Student: The target is a bacterial colicin/pyocin immunity protein: MPMTYEEYLDEVTTLITEKYDLEDEAAIALVMAAQDKEYFCPHDDDPALRNLEQAHADARKLFKERQNFLA

The starting antibody Fv, numbered sequentially along each chain, is: VH: EVQLQESGPGLVKPSETLSLTCTVSGFSLSSYAVSWVRQPPGKGLEWLGVMTLKGKARYNSVFKSRLTISKDNSKNQVSLKLSSVTAADTAVYYCARRQFGRRGLAYWGQGTLVTVSS VL: DIVLTQSPDSLAVSLGERATINCRASESLLRFGINRLHWFQQKPGQPPKLLIYRASTRVSGIPDRFSGSGSRTDFTLTISSLQAEDVAVYYCHQRRNNRHTFGGGTKVEIK

Structure prediction before any mutation:
Amino acid sequence: MPMTYEEYLDEVTTLITEKYDLEDEAAIALVMAAQDKEYFCPHDDDPALRNLEQAHADARKLFKERQNFLA
Amino acid sequence: EVQLQESGPGLVKPSETLSLTCTVSGFSLSSYAVSWVRQPPGKGLEWLGVMTLKGKARYNSVFKSRLTISKDNSKNQVSLKLSSVTAADTAVYYCARRQFGRRGLAYWGQGTLVTVSS
Amino acid sequence: DIVLTQSPDSLAVSLGERATINCRASESLLRFGINRLHWFQQKPGQPPKLLIYRASTRVSGIPDRFSGSGSRTDFTLTISSLQAEDVAVYYCHQRRNNRHTFGGGTKVEIK
């Protein structure tokens, strides 16, 4: 079964904690901030984006640009 | 196909260091964290720690002073060292990994029994 | 650390009867509308086997008689009609902050 949008956000959150050693609450706040800036809107049109490679790419981008997302 | 395999000596003397290796295949250690879990005979599951993707480890606070987890991405290996062992450290030792899209530990090695005995 | 408390410690159930296992978490496991609690089955001499993830989703190939329910802090694993092959120890599990904890386990036996 395909991953739901909420499961995908949970996956990206998990990867941020695993890749960058953030605590859950910090990773959740970052993902929510990115969502509030409409970062994940392409998922409305293309659930195929919910894959391993994209999840790692999103985790990397959110973390590297976290000051921009949290501003 | 995802596989994890524990290896190491089955017998360790008290006060010495227990050393185990988890060899993985079918995935990259840069893509998934690997946990160590142990189970003393007749007892429950005890999480020891996790090796994260960038090479940092997190440890169960009970074991933190004696425990080192490390990895070698090029060899597809995650290593466990537990120092100053006693009979209480006799257990089956597992390595395990979650499945993409789930948080549960879906993939486990077969486990290796380590007995701490004179 | 999040403590998971399972009850009962052991359970004897007749074949074909219902087995009910409870797990209580010391803090809510709900985030993004997802309960981050998982259930394992472990038979003697085998590694744990993931049965149910995110409280209620069965792993592919797990029989329909296994179901998970509950939310936030209170979770239940139900085996609706116990079979001989279901004799095992069952564990709940969580992994907040990459710090995993397991419940103490519930041993299920045939009465």

All structures and binding outcomes here are computed predictions rather than measurements.

Heavy-chain L53 lies against target E18 and K19 and shares a backbone hydrogen bond with E18. Is L53→P worth making?

Tutor: Not for binding; no change is expected, so the starting design remains our template. Proline still touches both residues but, lacking an amide hydrogen, loses the backbone bond. Light-chain N98 also loses its bonds to target T17, apparently at little cost.

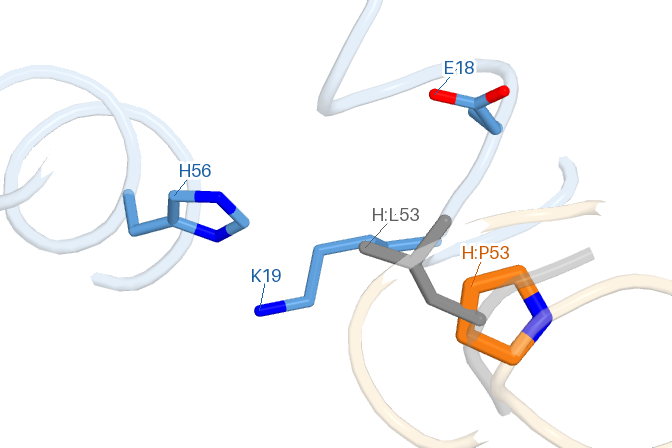
Heavy-chain L53→P, with the old side chain gray, the new one orange, and target E18, K19 and H56 blue. In every panel, a dashed line is a polar contact in that particular model; a bond that most other predictions lack is treated as absent in the text.

Student: Heavy-chain F100 nestles among target M3, E11, N51, L52 and A55. What is the outcome of F100→Y?

Tutor: No meaningful shift is predicted, and the template stays. Tyrosine adds a hydrogen bond to the target's N51 backbone and keeps the other contacts except A55. Either aromatic ring seems to fit.

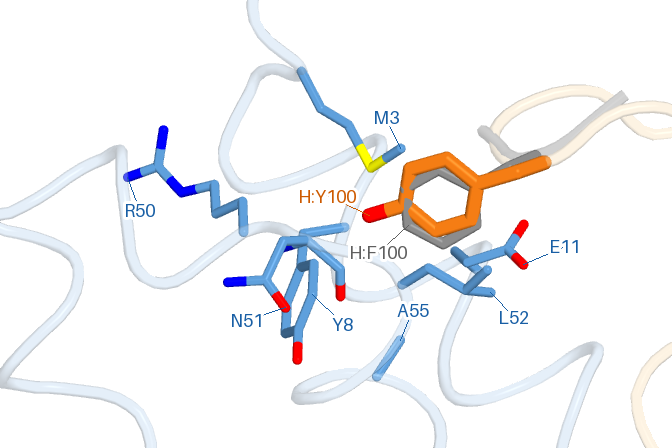
Heavy-chain F100→Y among target M3, E11, N51, L52 and A55.

Student: Heavy-chain K54 rests against target K19. How does K54→S rank against the template?

Tutor: Above it in predicted binding, so this becomes the template. Serine hydrogen-bonds to target D21 and pairs backbones with E18, although heavy-chain R58 loses its salt bridge to D21. A small polar residue probably fits better than a positive charge beside another lysine.

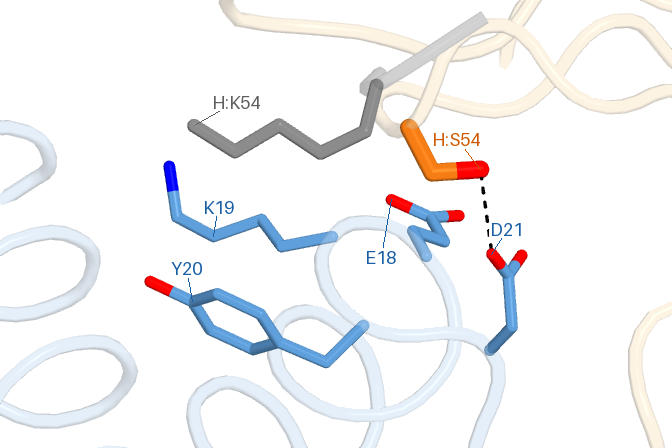
Heavy-chain K54→S beside target E18, K19, Y20 and D21.

Student: Light-chain R54 forms salt bridges with target E7 and D10, while light-chain N98 hydrogen-bonds to target T17. How do R54→N and N98→G together affect affinity?

Tutor: They have no discernible predicted effect, and neither is kept. Asparagine only grazes E7, and glycine makes no lasting contact. Light-chain R31 picks up a salt bridge to D10, which may compensate.

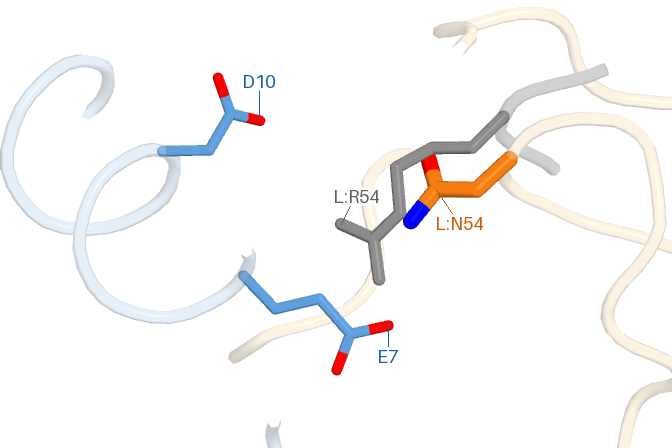
Light-chain R54→N near target E7 and D10.

Student: Heavy-chain S31 bonds through its backbone to target H56, and light-chain R96 leans on target D24. With S31→D and R96→L, does the binder become less sticky?

Tutor: No, it is predicted to be much stickier, and both replacements enter the template. Aspartate hydrogen-bonds to H56 and touches target L52, while leucine hardly reaches D24. Target E7 gains a salt bridge from heavy-chain R102 and a hydrogen bond from light-chain Y53. A carboxylate plausibly suits the histidine, but neither replacement can take sole credit.

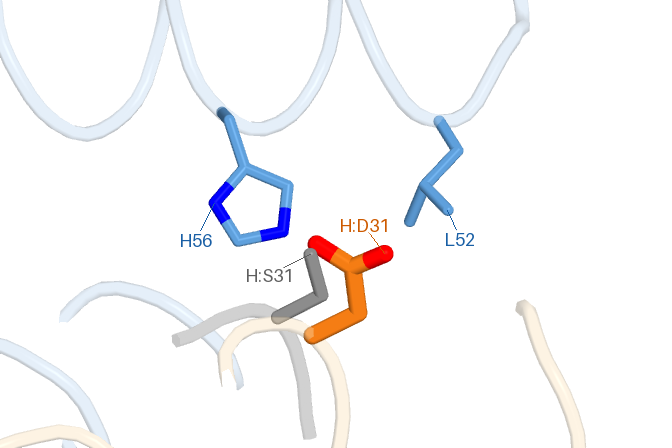
Heavy-chain S31→D next to target L52 and H56.

Student: Heavy-chain L53 still contacts target E18 and K19, with its backbone bond to E18. Following L53→I, how does binding compare?

Tutor: It is modelled as comparable, so the template keeps leucine. Isoleucine preserves those interactions, as seems reasonable for a hydrophobic residue of the same size.

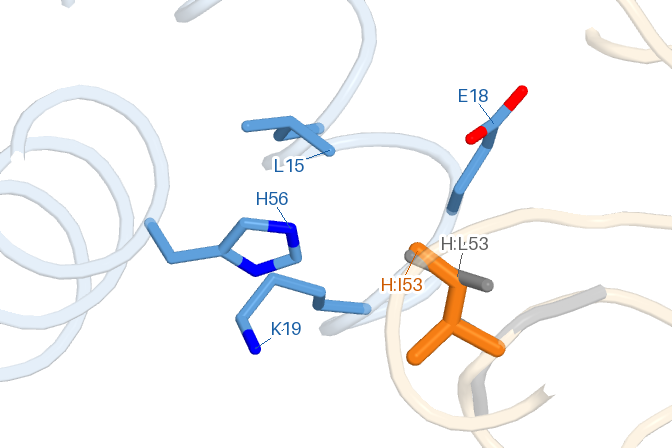
Heavy-chain L53→I with target L15, E18, K19 and H56.

Student: Light-chain Y53, in the framework, now hydrogen-bonds to target E7. Is Y53→I worthwhile?

Tutor: Not for binding; with no change expected, tyrosine stays. Isoleucine has no persistent contact with the target, suggesting that this bond contributes little.

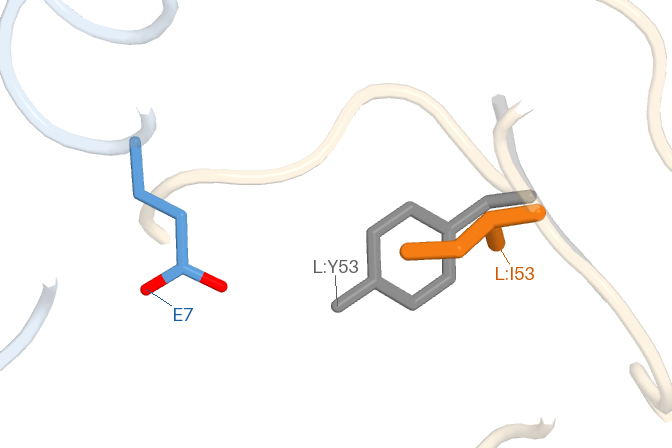
Light-chain Y53→I near target E7.

Student: Light-chain R36 forms a salt bridge with target D10. What does R36→K do to binding?

Tutor: A reduction is predicted, so arginine stays. Lysine still bridges to D10, so the contacts don't explain the drop. Arginine's broader charged group may offer better hydrogen-bonding geometry.

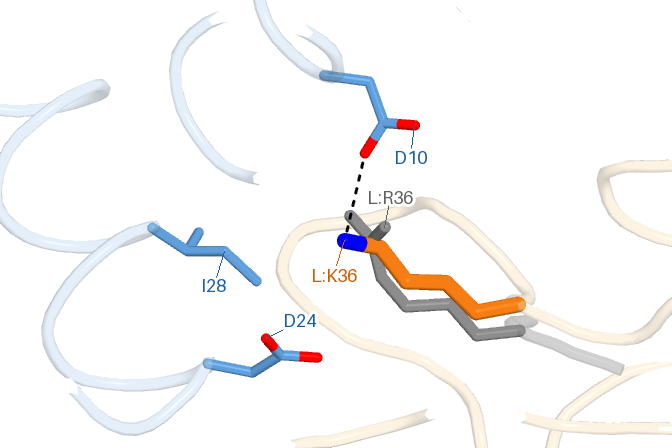
Light-chain R36→K with target D10, D24 and I28.

Student: Returning to light-chain Y53 and its bond to target E7, where does Y53→F rank?

Tutor: Level with the template in predicted binding, and it isn't adopted. Without the hydroxyl, the ring has no stable hold on the target. As with isoleucine, the bond looks dispensable.

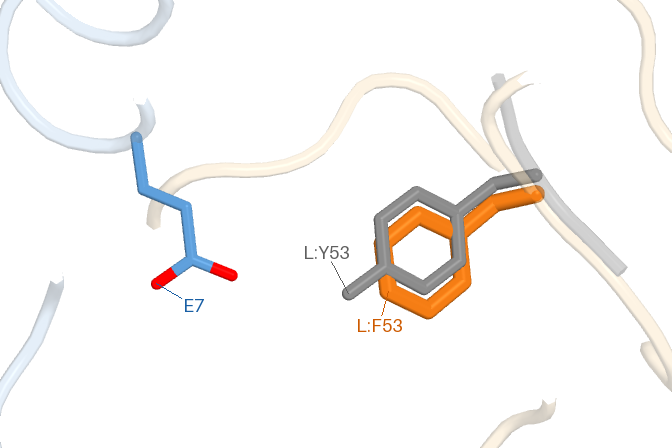
Light-chain Y53→F near target E7.

Student: Heavy-chain S54 hydrogen-bonds to target D21 and the E18 backbone. How does reverting it, S54→K, affect affinity?

Tutor: Predicted affinity decreases, so serine stays. Lysine lies against target K19 and Y20 and makes neither bond. Heavy-chain R58 regains its bridge to D21, but heavy-chain D31 and T52 lose hydrogen bonds. Serine thus wins in both directions, probably through its closer polar fit.

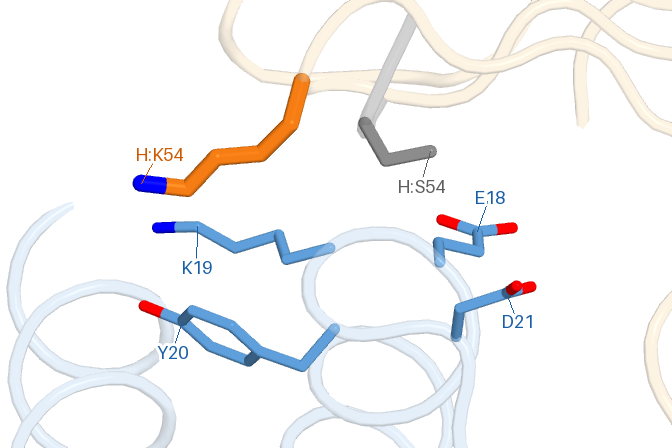
Heavy-chain S54→K beside target E18, K19, Y20 and D21.

Student: Heavy-chain L53 meets target E18 and K19, heavy-chain G101 bonds through its backbone to target E11, and light-chain N97 touches target E23 and hydrogen-bonds to D24. Is a design with L53→Y, G101→Y and N97→D less sticky?

Tutor: Yes, far less in the prediction, so the template stands. Heavy-chain Y53 reaches target L15 and H56, but both it and neighbouring S54 lose their backbone bonds to E18. Heavy-chain Y101 keeps the E11 bond and reaches target M1, M3 and E7. Light-chain D97 keeps its bonds but puts negative charge beside E23 and D24. Repulsion and loop crowding are plausible causes, though this design cannot separate them.

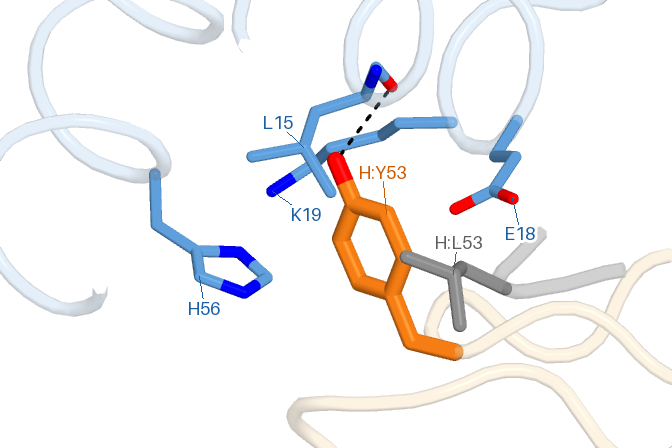
Heavy-chain L53→Y with target L15, E18, K19 and H56.

Student: Heavy-chain Y32 grazes target L52, heavy-chain F100 sits among target M3, E11, N51 and L52, and light-chain R36 pairs with target D10. After Y32→W, F100→G and R36→L, how does the binder compare?

Tutor: It is predicted to bind far worse, and none is kept. Tryptophan settles against L52, but glycine gives up nearly all the ring's contacts, and leucine cannot bridge to D10. Heavy-chain R102 and R103 also lose bridges to target E7 and D10, respectively. Lost packing and lost charge pairing probably both matter.

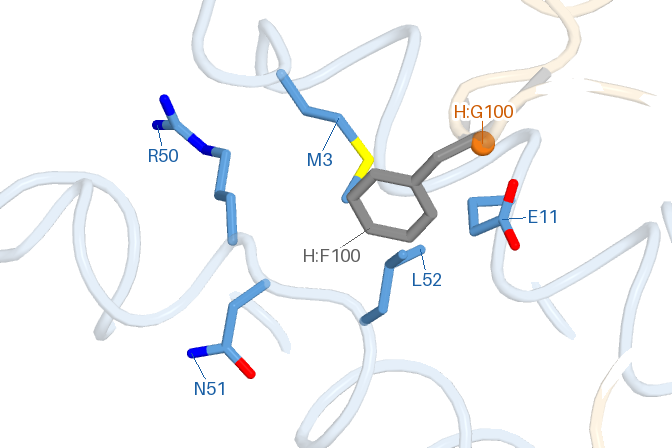
Heavy-chain F100→G among target M3, E11, R50, N51 and L52.

Student: Heavy-chain T52 touches target E18 and hydrogen-bonds to its backbone. Is T52→L worth making?

Tutor: Probably, yes. A gain in binding is predicted, and this becomes the template. Leucine gives up the bond but stays against E18. It may cover the glutamate's hydrocarbon portion better, though the contacts alone don't explain the gain.

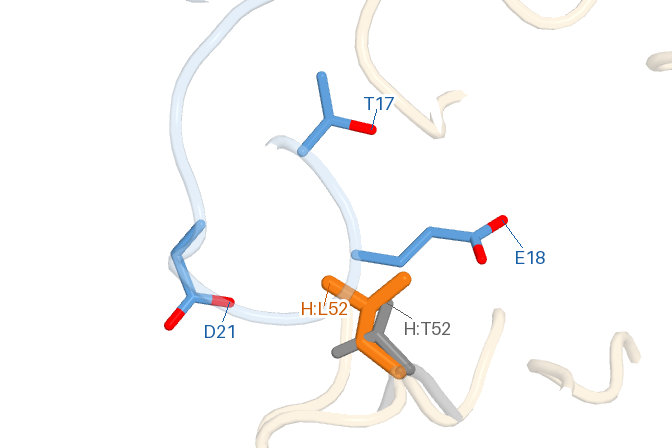
Heavy-chain T52→L beside target T17, E18 and D21.

Student: Heavy-chain K56 forms a salt bridge with target D21, and light-chain Y53 now only brushes target E7. What do K56→R and Y53→T do to affinity?

Tutor: Nothing discernible is predicted, so the template is unchanged. Arginine keeps the bridge, while threonine makes no consistent contact. Either positive residue seems to serve beside D21.

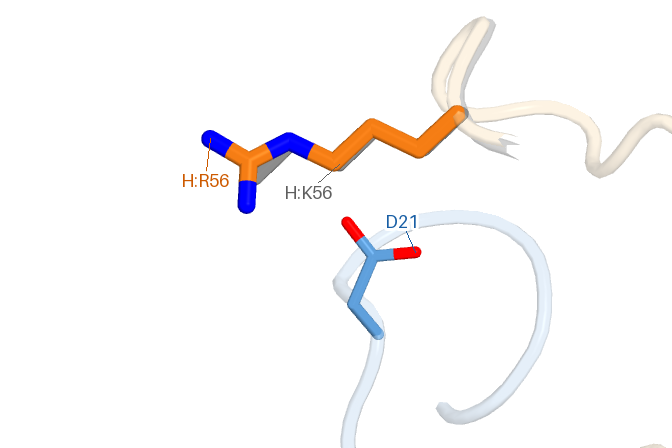
Heavy-chain K56→R next to target D21.

Student: Heavy-chain L53 contacts target E18 and K19, heavy-chain R58 bridges to target E23, and light-chain F32 covers target I28 and M32. Do L53→I, R58→K and F32→L make the binder less sticky?

Tutor: No, it is predicted to be stickier, and all three are kept. Each preserves those contacts, while heavy-chain D31 and K56 gain packing against target H56 and D21, respectively. L53→I alone is neutral on an earlier template, so the gain may reflect a subtler fit from the other replacements or the combination.

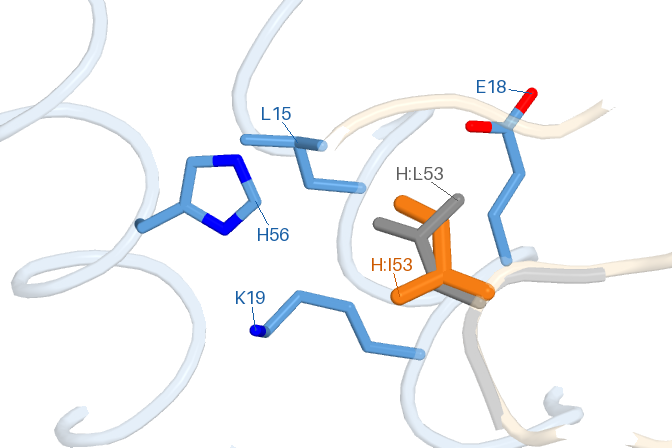
Heavy-chain L53→I with target L15, E18, K19 and H56.

Student: Which design is best overall?

Tutor: That one, which is predicted to bind far better than the start, with a confidently modelled interface. It carries heavy-chain S31→D, T52→L, L53→I, K54→S and R58→K, plus light-chain F32→L and R96→L: VH: EVQLQESGPGLVKPSETLSLTCTVSGFSLSDYAVSWVRQPPGKGLEWLGVMLISGKAKYNSVFKSRLTISKDNSKNQVSLKLSSVTAADTAVYYCARRQFGRRGLAYWGQGTLVTVSS VL: DIVLTQSPDSLAVSLGERATINCRASESLLRLGINRLHWFQQKPGQPPKLLIYRASTRVSGIPDRFSGSGSRTDFTLTISSLQAEDVAVYYCHQRLNNRHTFGGGTKVEIK

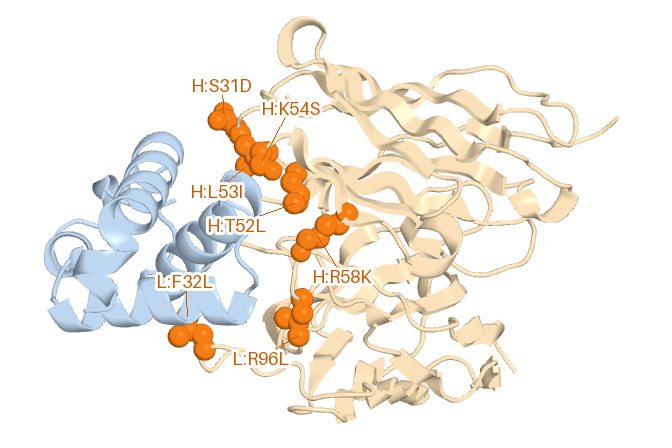
The final complex, with the target pale blue, the binder pale orange, and side chains that differ from the start as orange spheres.

Student: So what does this target want from a binder?

Tutor: The predictions favor positive side chains facing its acidic surface. Heavy-chain R98 and R103 and light-chain R36 and R95 engage target D10, E11, E18 and D24 between them, with arginine preferred to lysine at light-chain 36. Hydrophobic packing accompanies these charges: an aromatic ring at heavy-chain 100 by target M3 and L52, and a nonpolar residue at light-chain 32 over target I28 and M32.

Around target E18 to D21, the clearest preferences are leucine at heavy-chain 52 and small, polar serine at 54, with leucine or isoleucine between them. Heavy-chain D31, facing target H56, and light-chain L96 are favored as a pair, while light-chain 53 is tolerant.

The predictions argue against lysine at heavy-chain 54, beside target K19. On the less direct evidence of combined replacements, they also discourage an acid near target E23 and D24, bulky rings at heavy-chain 53 and 101, and removing the ring at heavy-chain 100 or the charge at light-chain 36.